An arginine, long and positively charged, sits on a loop of the bacterial bifunctional protein HldE, beside helices that mix greasy and charged side chains. This patch is our target, and the binder is a nanobody.

Here is the target sequence: MGEVVTEVELGERLRPLRAAGRRIAFANGHFDLLHVGHLRYLQAARREADLLVVAINDDDSVARLKGAGRPVVPAAERAELLAGLAAVDFVVVFAGDSPGPLLARLRPEVHCKGSDYGTPERVPEYEIVRAYGGRTALVGDPKDHATSDLIARVRALP

And here is the starting nanobody: QWQLVESGGGLVQAGGSLRLSCTASGFTFPILLMGWYRQTAGNEREWVAWILSSGASNYADSVKGRFTISRDNAKNTVYLQMNSLKPEDTAVYYCAATLNLPEPVFAPEYWGQGTPVTVSS

A model of the two together, with the target as the first chain:
Amino acid sequence: MGEVVTEVELGERLRPLRAAGRRIAFANGHFDLLHVGHLRYLQAARREADLLVVAINDDDSVARLKGAGRPVVPAAERAELLAGLAAVDFVVVFAGDSPGPLLARLRPEVHCKGSDYGTPERVPEYEIVRAYGGRTALVGDPKDHATSDLIARVRALP
Amino acid sequence: QWQLVESGGGLVQAGGSLRLSCTASGFTFPILLMGWYRQTAGNEREWVAWILSSGASNYADSVKGRFTISRDNAKNTVYLQMNSLKPEDTAVYYCAATLNLPEPVFAPEYWGQGTPVTVSS
């Protein structure tokens, strides 16, 4: 069972684990309306390291990026759902639209993004990760648009 | 001891331009990332842009194509060129820095005092 933590709590929890040689994978996203594509992505991310940290955008960021009516699920509930997944060790909510500053402070050994990016160099945070000596890995299914499909299918129900 | 000093804010009409500056001094480690955030009353701060010492940069979707971040490493100064300004760009703009520390630990981001920008219609 994973834990929902603040950034300060995350640092406190990770310090002894890193001292013991554990490597950290980091995945980020909205994770609004969880589906099997999200699960497969997180399972693949977990296999890249010894622990998986999932960072999610707060509600204001999701609304800015996805528009009115999103997120469907509030950040606290999205975080709780993710923490219930066997692959996820820690969940943190971040303010703003970019995990870049969090990556620069946390310095996870692997930053995992969806395979739809094609190459690691296309990930917006690639240069931050490279600069602190980390690795960007592309993981999961290439069809990472399933939330919109689910919403459309729900709307079409009789 | 350390300082992040913003300048260049003010009142501008919609469609106009402003150039913000932030100069860093007194840090004992190299600065990895400098960036800009903005905040309106009653809201959490919103990320605008960041830039690495290498010159690599990124922007929030709301400002892409209108704002340009740049950095002069010799002067420890970051700039934000803001073009085609809109009333929704009205905010207090904060400079921020993340240090390139020798160990992978959490360190608080360093923040300037903020420079107000008002875009009138």

Nothing here is measured experimentally; structures and binding effects alike are computational predictions. Residues are numbered sequentially along each chain, not by an antibody scheme.

In the starting model, the nanobody's third binding loop, CDR3, meets that arginine, target R107, while CDR1 and CDR2 lean on the helix bearing target I128. Each round mutates the parent sequence, meaning the best nanobody so far.

What does N to D at position 58 do to binding? It weakens predicted binding sharply. In CDR2, N58 only grazes target P124, yet with aspartate there is no reliable bound pose. Target E125 lies nearby, so repulsion between two acids is a plausible cause.

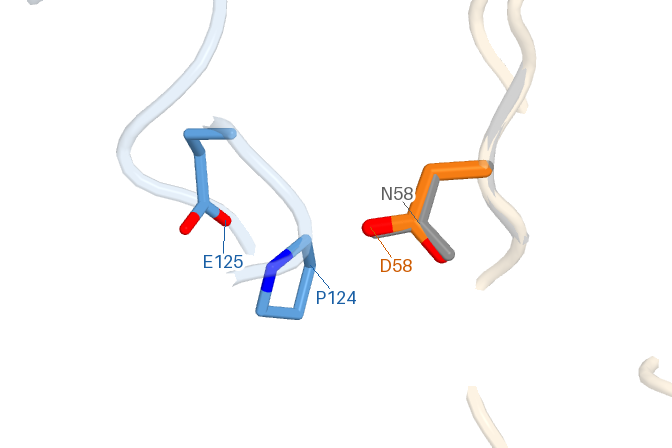
N to D at position 58 is overlaid on the parent pose, with the old side chain gray, the new one orange, and target P124 and E125 blue. Each close-up shows one of several predicted models, with close polar atoms joined by dashes; the text follows the consensus of the predictions, so the two can differ.

Would swapping the parent sequence for a variant with L to D at position 101 improve our hit? No, a large setback is predicted. The backbone of L101, in CDR3, hydrogen bonds to target R107. Aspartate might seem a natural partner for arginine, but the variant finds no convincing fit, perhaps because a charged group is costly to pull out of water.

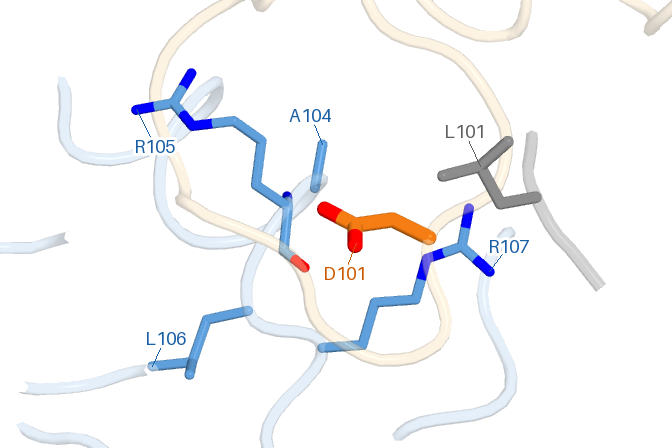
L to D at position 101 is overlaid on the parent pose near target R105, L106 and R107.

What would you predict for target engagement with N to D at position 58 plus L to G at position 99? Probably much weaker engagement. The parent's N58 brushes target P124, and its L99, in CDR3, makes a backbone hydrogen bond to target R107; the variant cannot be placed reliably. Glycine may loosen the loop, but the aspartate already fares badly alone, so we cannot tell.

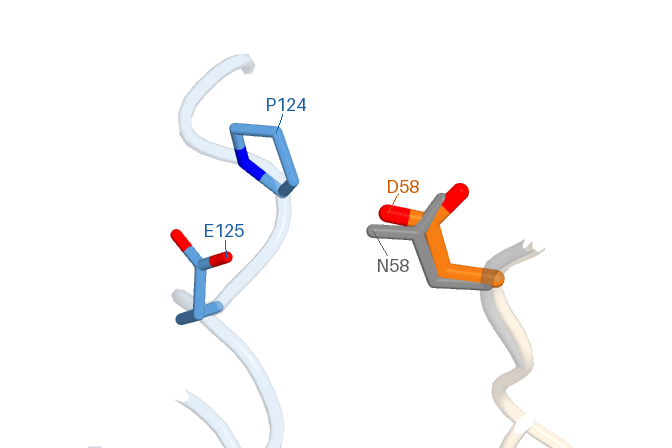
N to D at position 58 is overlaid on the parent pose beside target P124 and E125.

How does L to E at position 99 affect binding? Predicted binding falls steeply, and no dependable pose remains. Glutamate could in principle keep leucine's backbone bond to target R107, so that contact does not explain the loss.

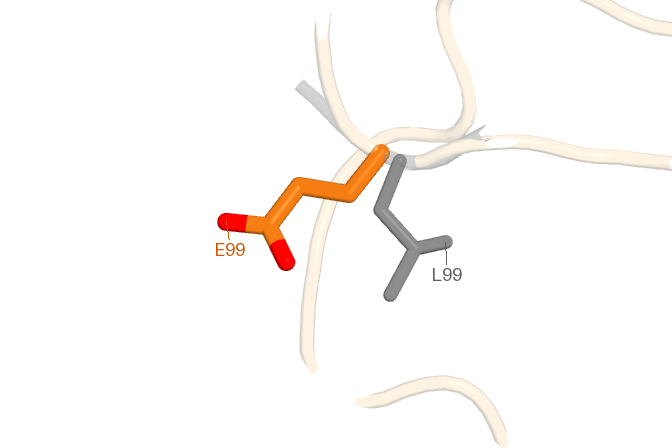
L to E at position 99 is overlaid on the parent pose, with no target residue close enough to draw.

Would W to I at position 50 give us a better binder? No, the prediction is far worse. In CDR2, W50 hydrogen bonds to target S98 and rests against target I128. Isoleucine has neither the ring NH nor the broad face of tryptophan, which may be why the variant has no clear docking position.

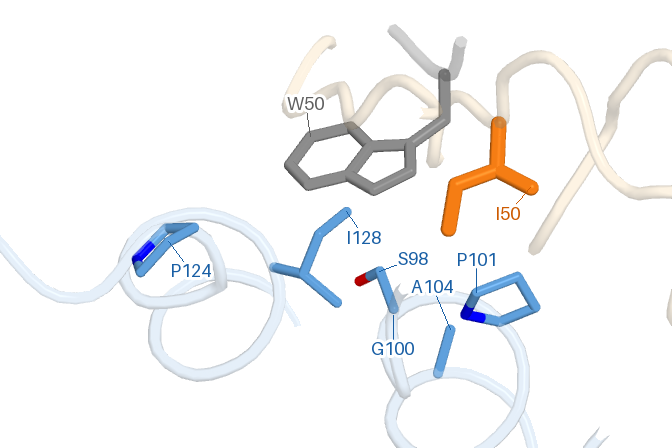
W to I at position 50 is shown with target S98, G100, P101 and I128.

What should we expect for engagement from N to F at position 58? Probably weaker engagement. Where asparagine skims target P124, the ring lies against target I128. Elsewhere, binder L32 gains contact with target A131, W50 with target G100, and E103 makes a backbone hydrogen bond to target R107, while binder P104 loses its contact with that arginine. These changes do not explain the decline, and they warn us against equating added contacts with improvement.

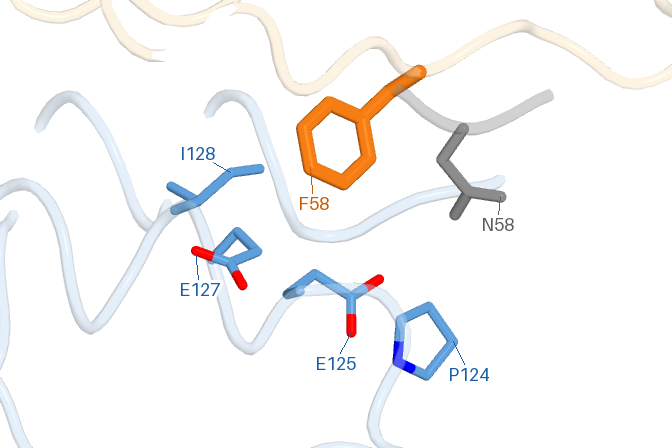
N to F at position 58 is shown with target P124, E125, E127 and I128.

What happens to binding with L to H at position 52? It is predicted to weaken greatly. L52, in CDR2, nestles against target E127 and I128, whereas the histidine variant yields no trustworthy complex. A flat, polar ring probably suits this helix surface less well than a branched hydrocarbon.

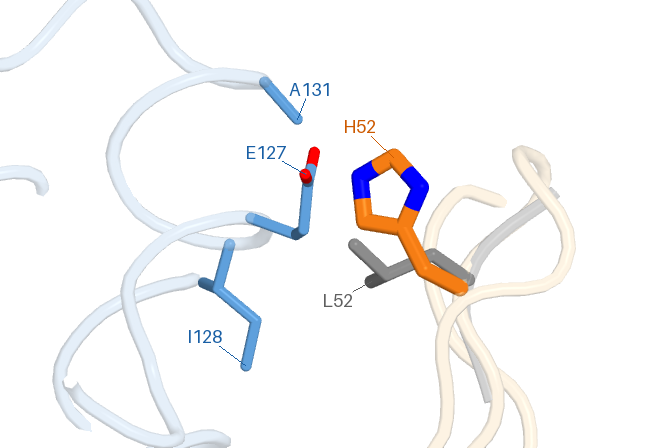
L to H at position 52 is overlaid on the parent pose beside target E127, I128 and A131.

Would P to A at position 104 improve on the parent sequence? No, it is a major predicted setback. P104, in CDR3, leans on target R107, and with alanine the binding pose becomes uncertain. Proline restricts the backbone, so the mutation may cost both a contact surface and the loop's shape.

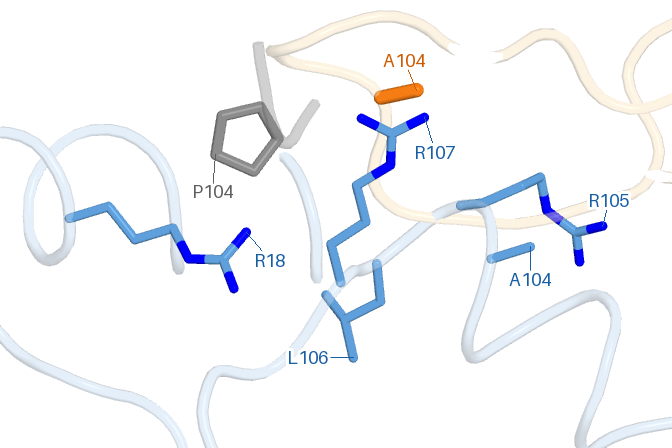
P to A at position 104 is overlaid on the parent pose near target R18, R105 and R107.

How would engagement respond to L to W at position 32 together with E to R at position 109? It would probably be much weaker. In the parent, L32 of CDR1 just reaches target A104 and A131, and E109 of CDR3 forms a salt bridge with target R105. The variant has no credible pose. Tryptophan may crowd the surface, or the new arginine may repel target R105; this round cannot separate the two.

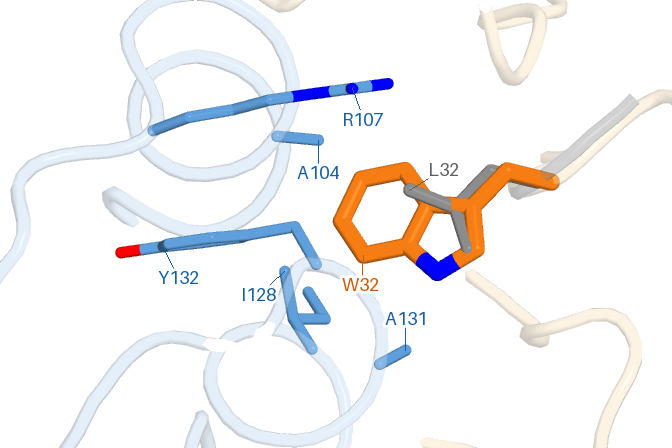
L to W at position 32 is overlaid on the parent pose among target A104, R107, A131 and Y132.

What do L to W at position 33 and P to A at position 104 do to binding? They weaken it severely in the prediction. L33, in CDR1, sits against target I128 and P104 against target R107, but the double mutant cannot be docked with confidence. Since the alanine alone is very damaging, we learn little about the tryptophan.

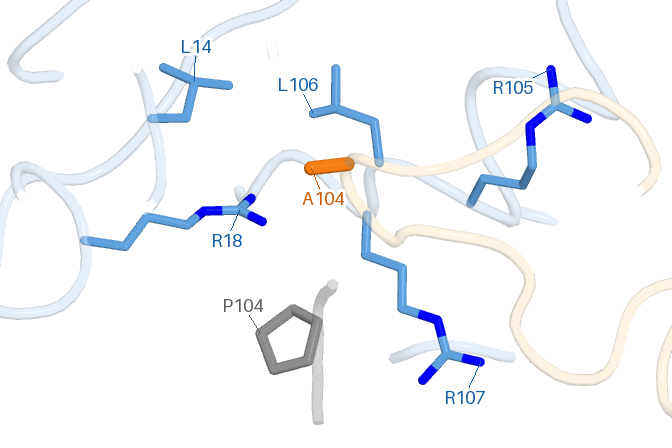
P to A at position 104 is overlaid on the parent pose near target L14, R18 and R107.

Would we gain by taking F to N at position 106? No, we would expect a large loss. F106, in CDR3, lies against target E7, G11 and L106, bridging helices, and with asparagine no reliable pose emerges. Glycine leaves room on a helix face, which a broad ring can presumably cover better than a small polar amide.

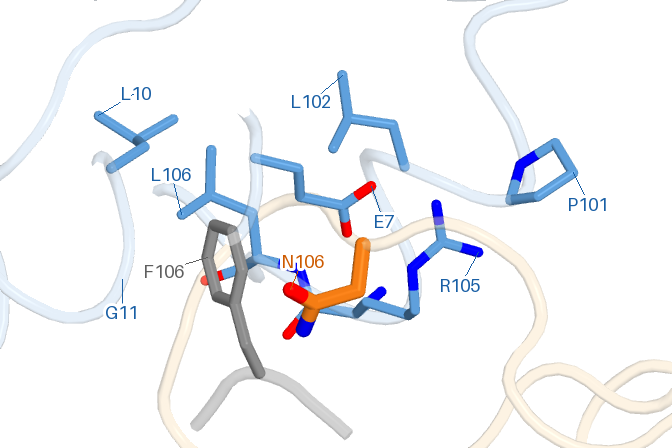
F to N at position 106 is overlaid on the parent pose among target E7, L10, G11 and L106.

What consequence would you predict for L to I at position 52? Probably stronger engagement, and this variant becomes the parent sequence. Isoleucine touches target E127 and I128 just as leucine does, so the contacts alone do not explain the gain. Branching closer to the backbone may fit the helix more snugly while keeping the hydrocarbon character that histidine lacks.

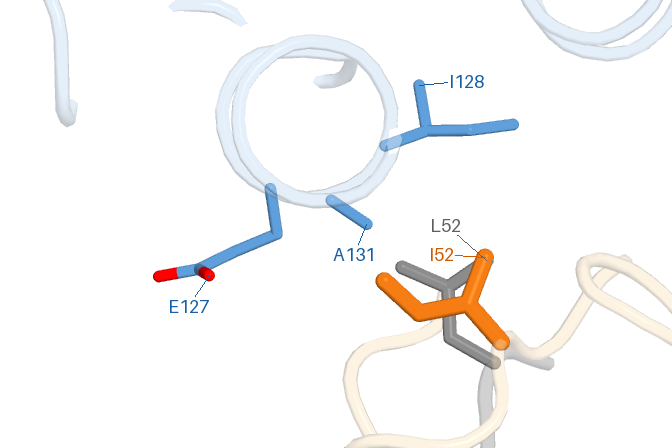
L to I at position 52 is shown with target E127, I128 and A131.

What does L to Y at position 99 do to binding? Computed binding is far weaker. The parent's backbone bond from L99 to target R107 gives way to an uncertain pose. With both glutamate and tyrosine faring badly, leucine may be supporting the shape of CDR3.

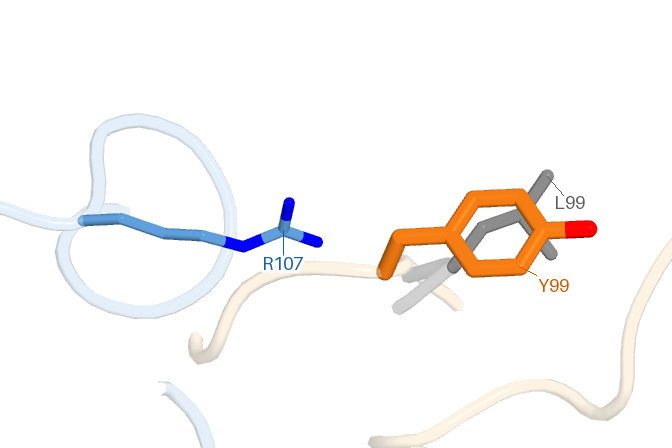
L to Y at position 99 is overlaid on the parent pose beside target R107.

Would swapping in L to V at position 101 improve our hit? Yes, a large improvement is predicted, and the mutation is carried forward. Valine keeps the backbone hydrogen bond to target R107. Binder L99 loses its own bond to that arginine, but L32 now presses on target A131 and Y132, and L33 on target A104. A compact side chain that stays nonpolar, unlike aspartate, may let CDR1 settle closer.

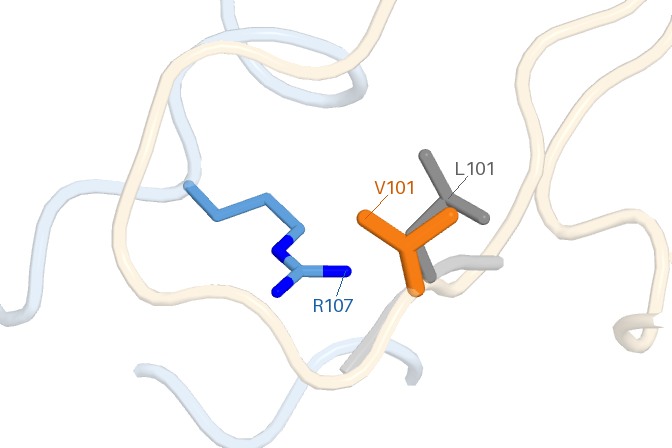
L to V at position 101 is shown with target R107.

What do you expect for engagement from L to T at position 32 plus L to R at position 99? Probably far weaker engagement. The parent's L32 now contacts target A104, A131 and Y132, while its L99 has no lasting target partner. The variant lacks a dependable pose. Threonine may cover the greasy patch poorly, or arginine may disturb CDR3, but neither mutation is tested alone.

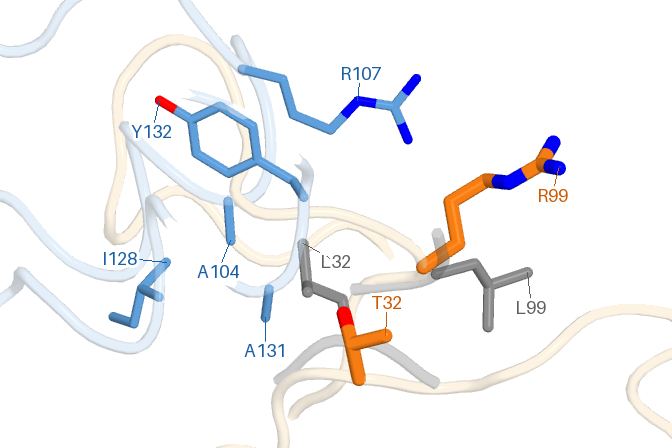
L to T at position 32 and L to R at position 99 are overlaid on the parent pose with target A104, R107, A131 and Y132.

How does P to D at position 102 change binding? It lowers predicted binding drastically, leaving no convincing complex. P102, in CDR3, makes no consistent contact with the target, so lost contacts offer no explanation. The proline may hold a turn, or the added charge may be unwelcome.

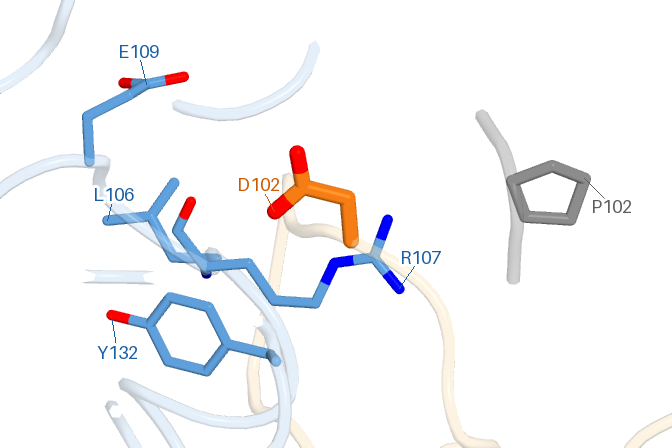
P to D at position 102 is overlaid on the parent pose near target L106, R107, E109 and Y132.

Would N to M at position 100 with E to L at position 109 improve on the parent sequence? Yes, it is a predicted improvement, and both mutations are kept. Position 100 trades a hydrogen bond to target R107 for methionine packing against target Y132. Position 109 gives up its salt bridge but still lies along target R105. Meanwhile binder L32 reaches target R107, F106 reaches target L10, and framework D61 gains a backbone hydrogen bond with target D97. Nonpolar packing may repay the lost polar bonds, though neither mutation can take the credit alone.

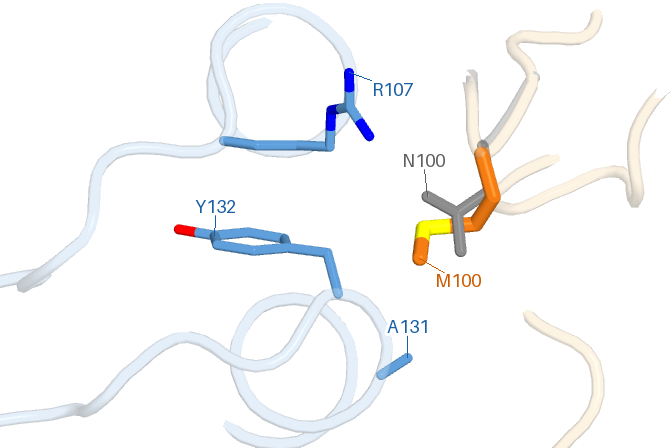
N to M at position 100 is shown with target R107, A131 and Y132.

What would you predict for L to N at position 32 together with N to D at position 58? Probably weaker engagement, so the parent sequence stays. Leucine at 32 contacts target A104, R107, A131 and Y132, whereas asparagine merely grazes A104. Position 58 goes from light contact with target S98, P124 and E125 to placing a negative charge near E125. Binder E44 also approaches a like charge, the target's own D58. Although M100 gains contact with target R107, W50 loses target G100, and D61 loses target L65 and D97. Lost packing and repulsion may both contribute.

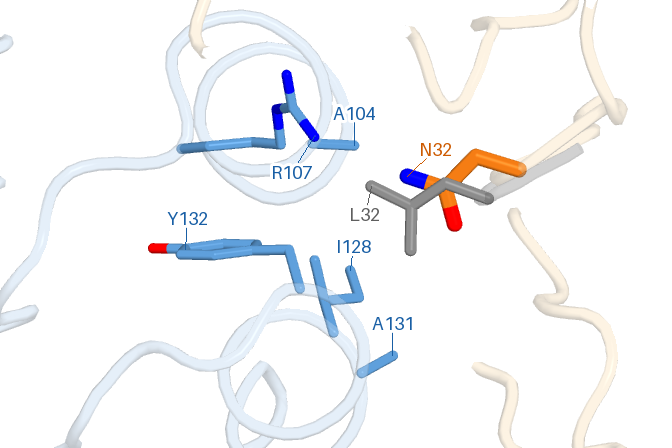
L to N at position 32 is shown with target A104, R107, A131 and Y132.

The best design therefore carries L to I at position 52, N to M at position 100, L to V at position 101 and E to L at position 109, and it is predicted to bind far better than the start.

Here is its sequence: QWQLVESGGGLVQAGGSLRLSCTASGFTFPILLMGWYRQTAGNEREWVAWIISSGASNYADSVKGRFTISRDNAKNTVYLQMNSLKPEDTAVYYCAATLMVPEPVFAPLYWGQGTPVTVSS

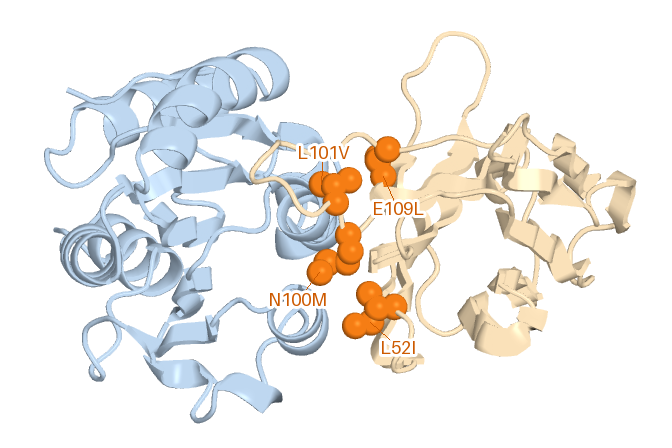
The final complex shows the target in pale blue and the nanobody in pale orange, with side chains that differ from the start as orange spheres.

So what does this target want from a binder? The predictions favor nonpolar side chains fitted to its helices: binder L32 and L33 around target A104, I52 against target E127 and I128, and, tested only as a pair, M100 on target Y132 and L109 along target R105. They favor large aromatics at two positions, with W50 hydrogen bonding to target S98 and F106 spanning the helices that bear target G11 and L106. Framework W47 and D61 add contacts around target D97.

At target R107, the favored design makes backbone hydrogen bonds through V101 and E103, from a CDR3 that keeps leucine at 99 and prolines at 102 and 104. The predictions argue against acids at binder positions 58, 99, 101 and 102, against the rings tried at 52, 58 and 99, and against shrinking W50 or F106.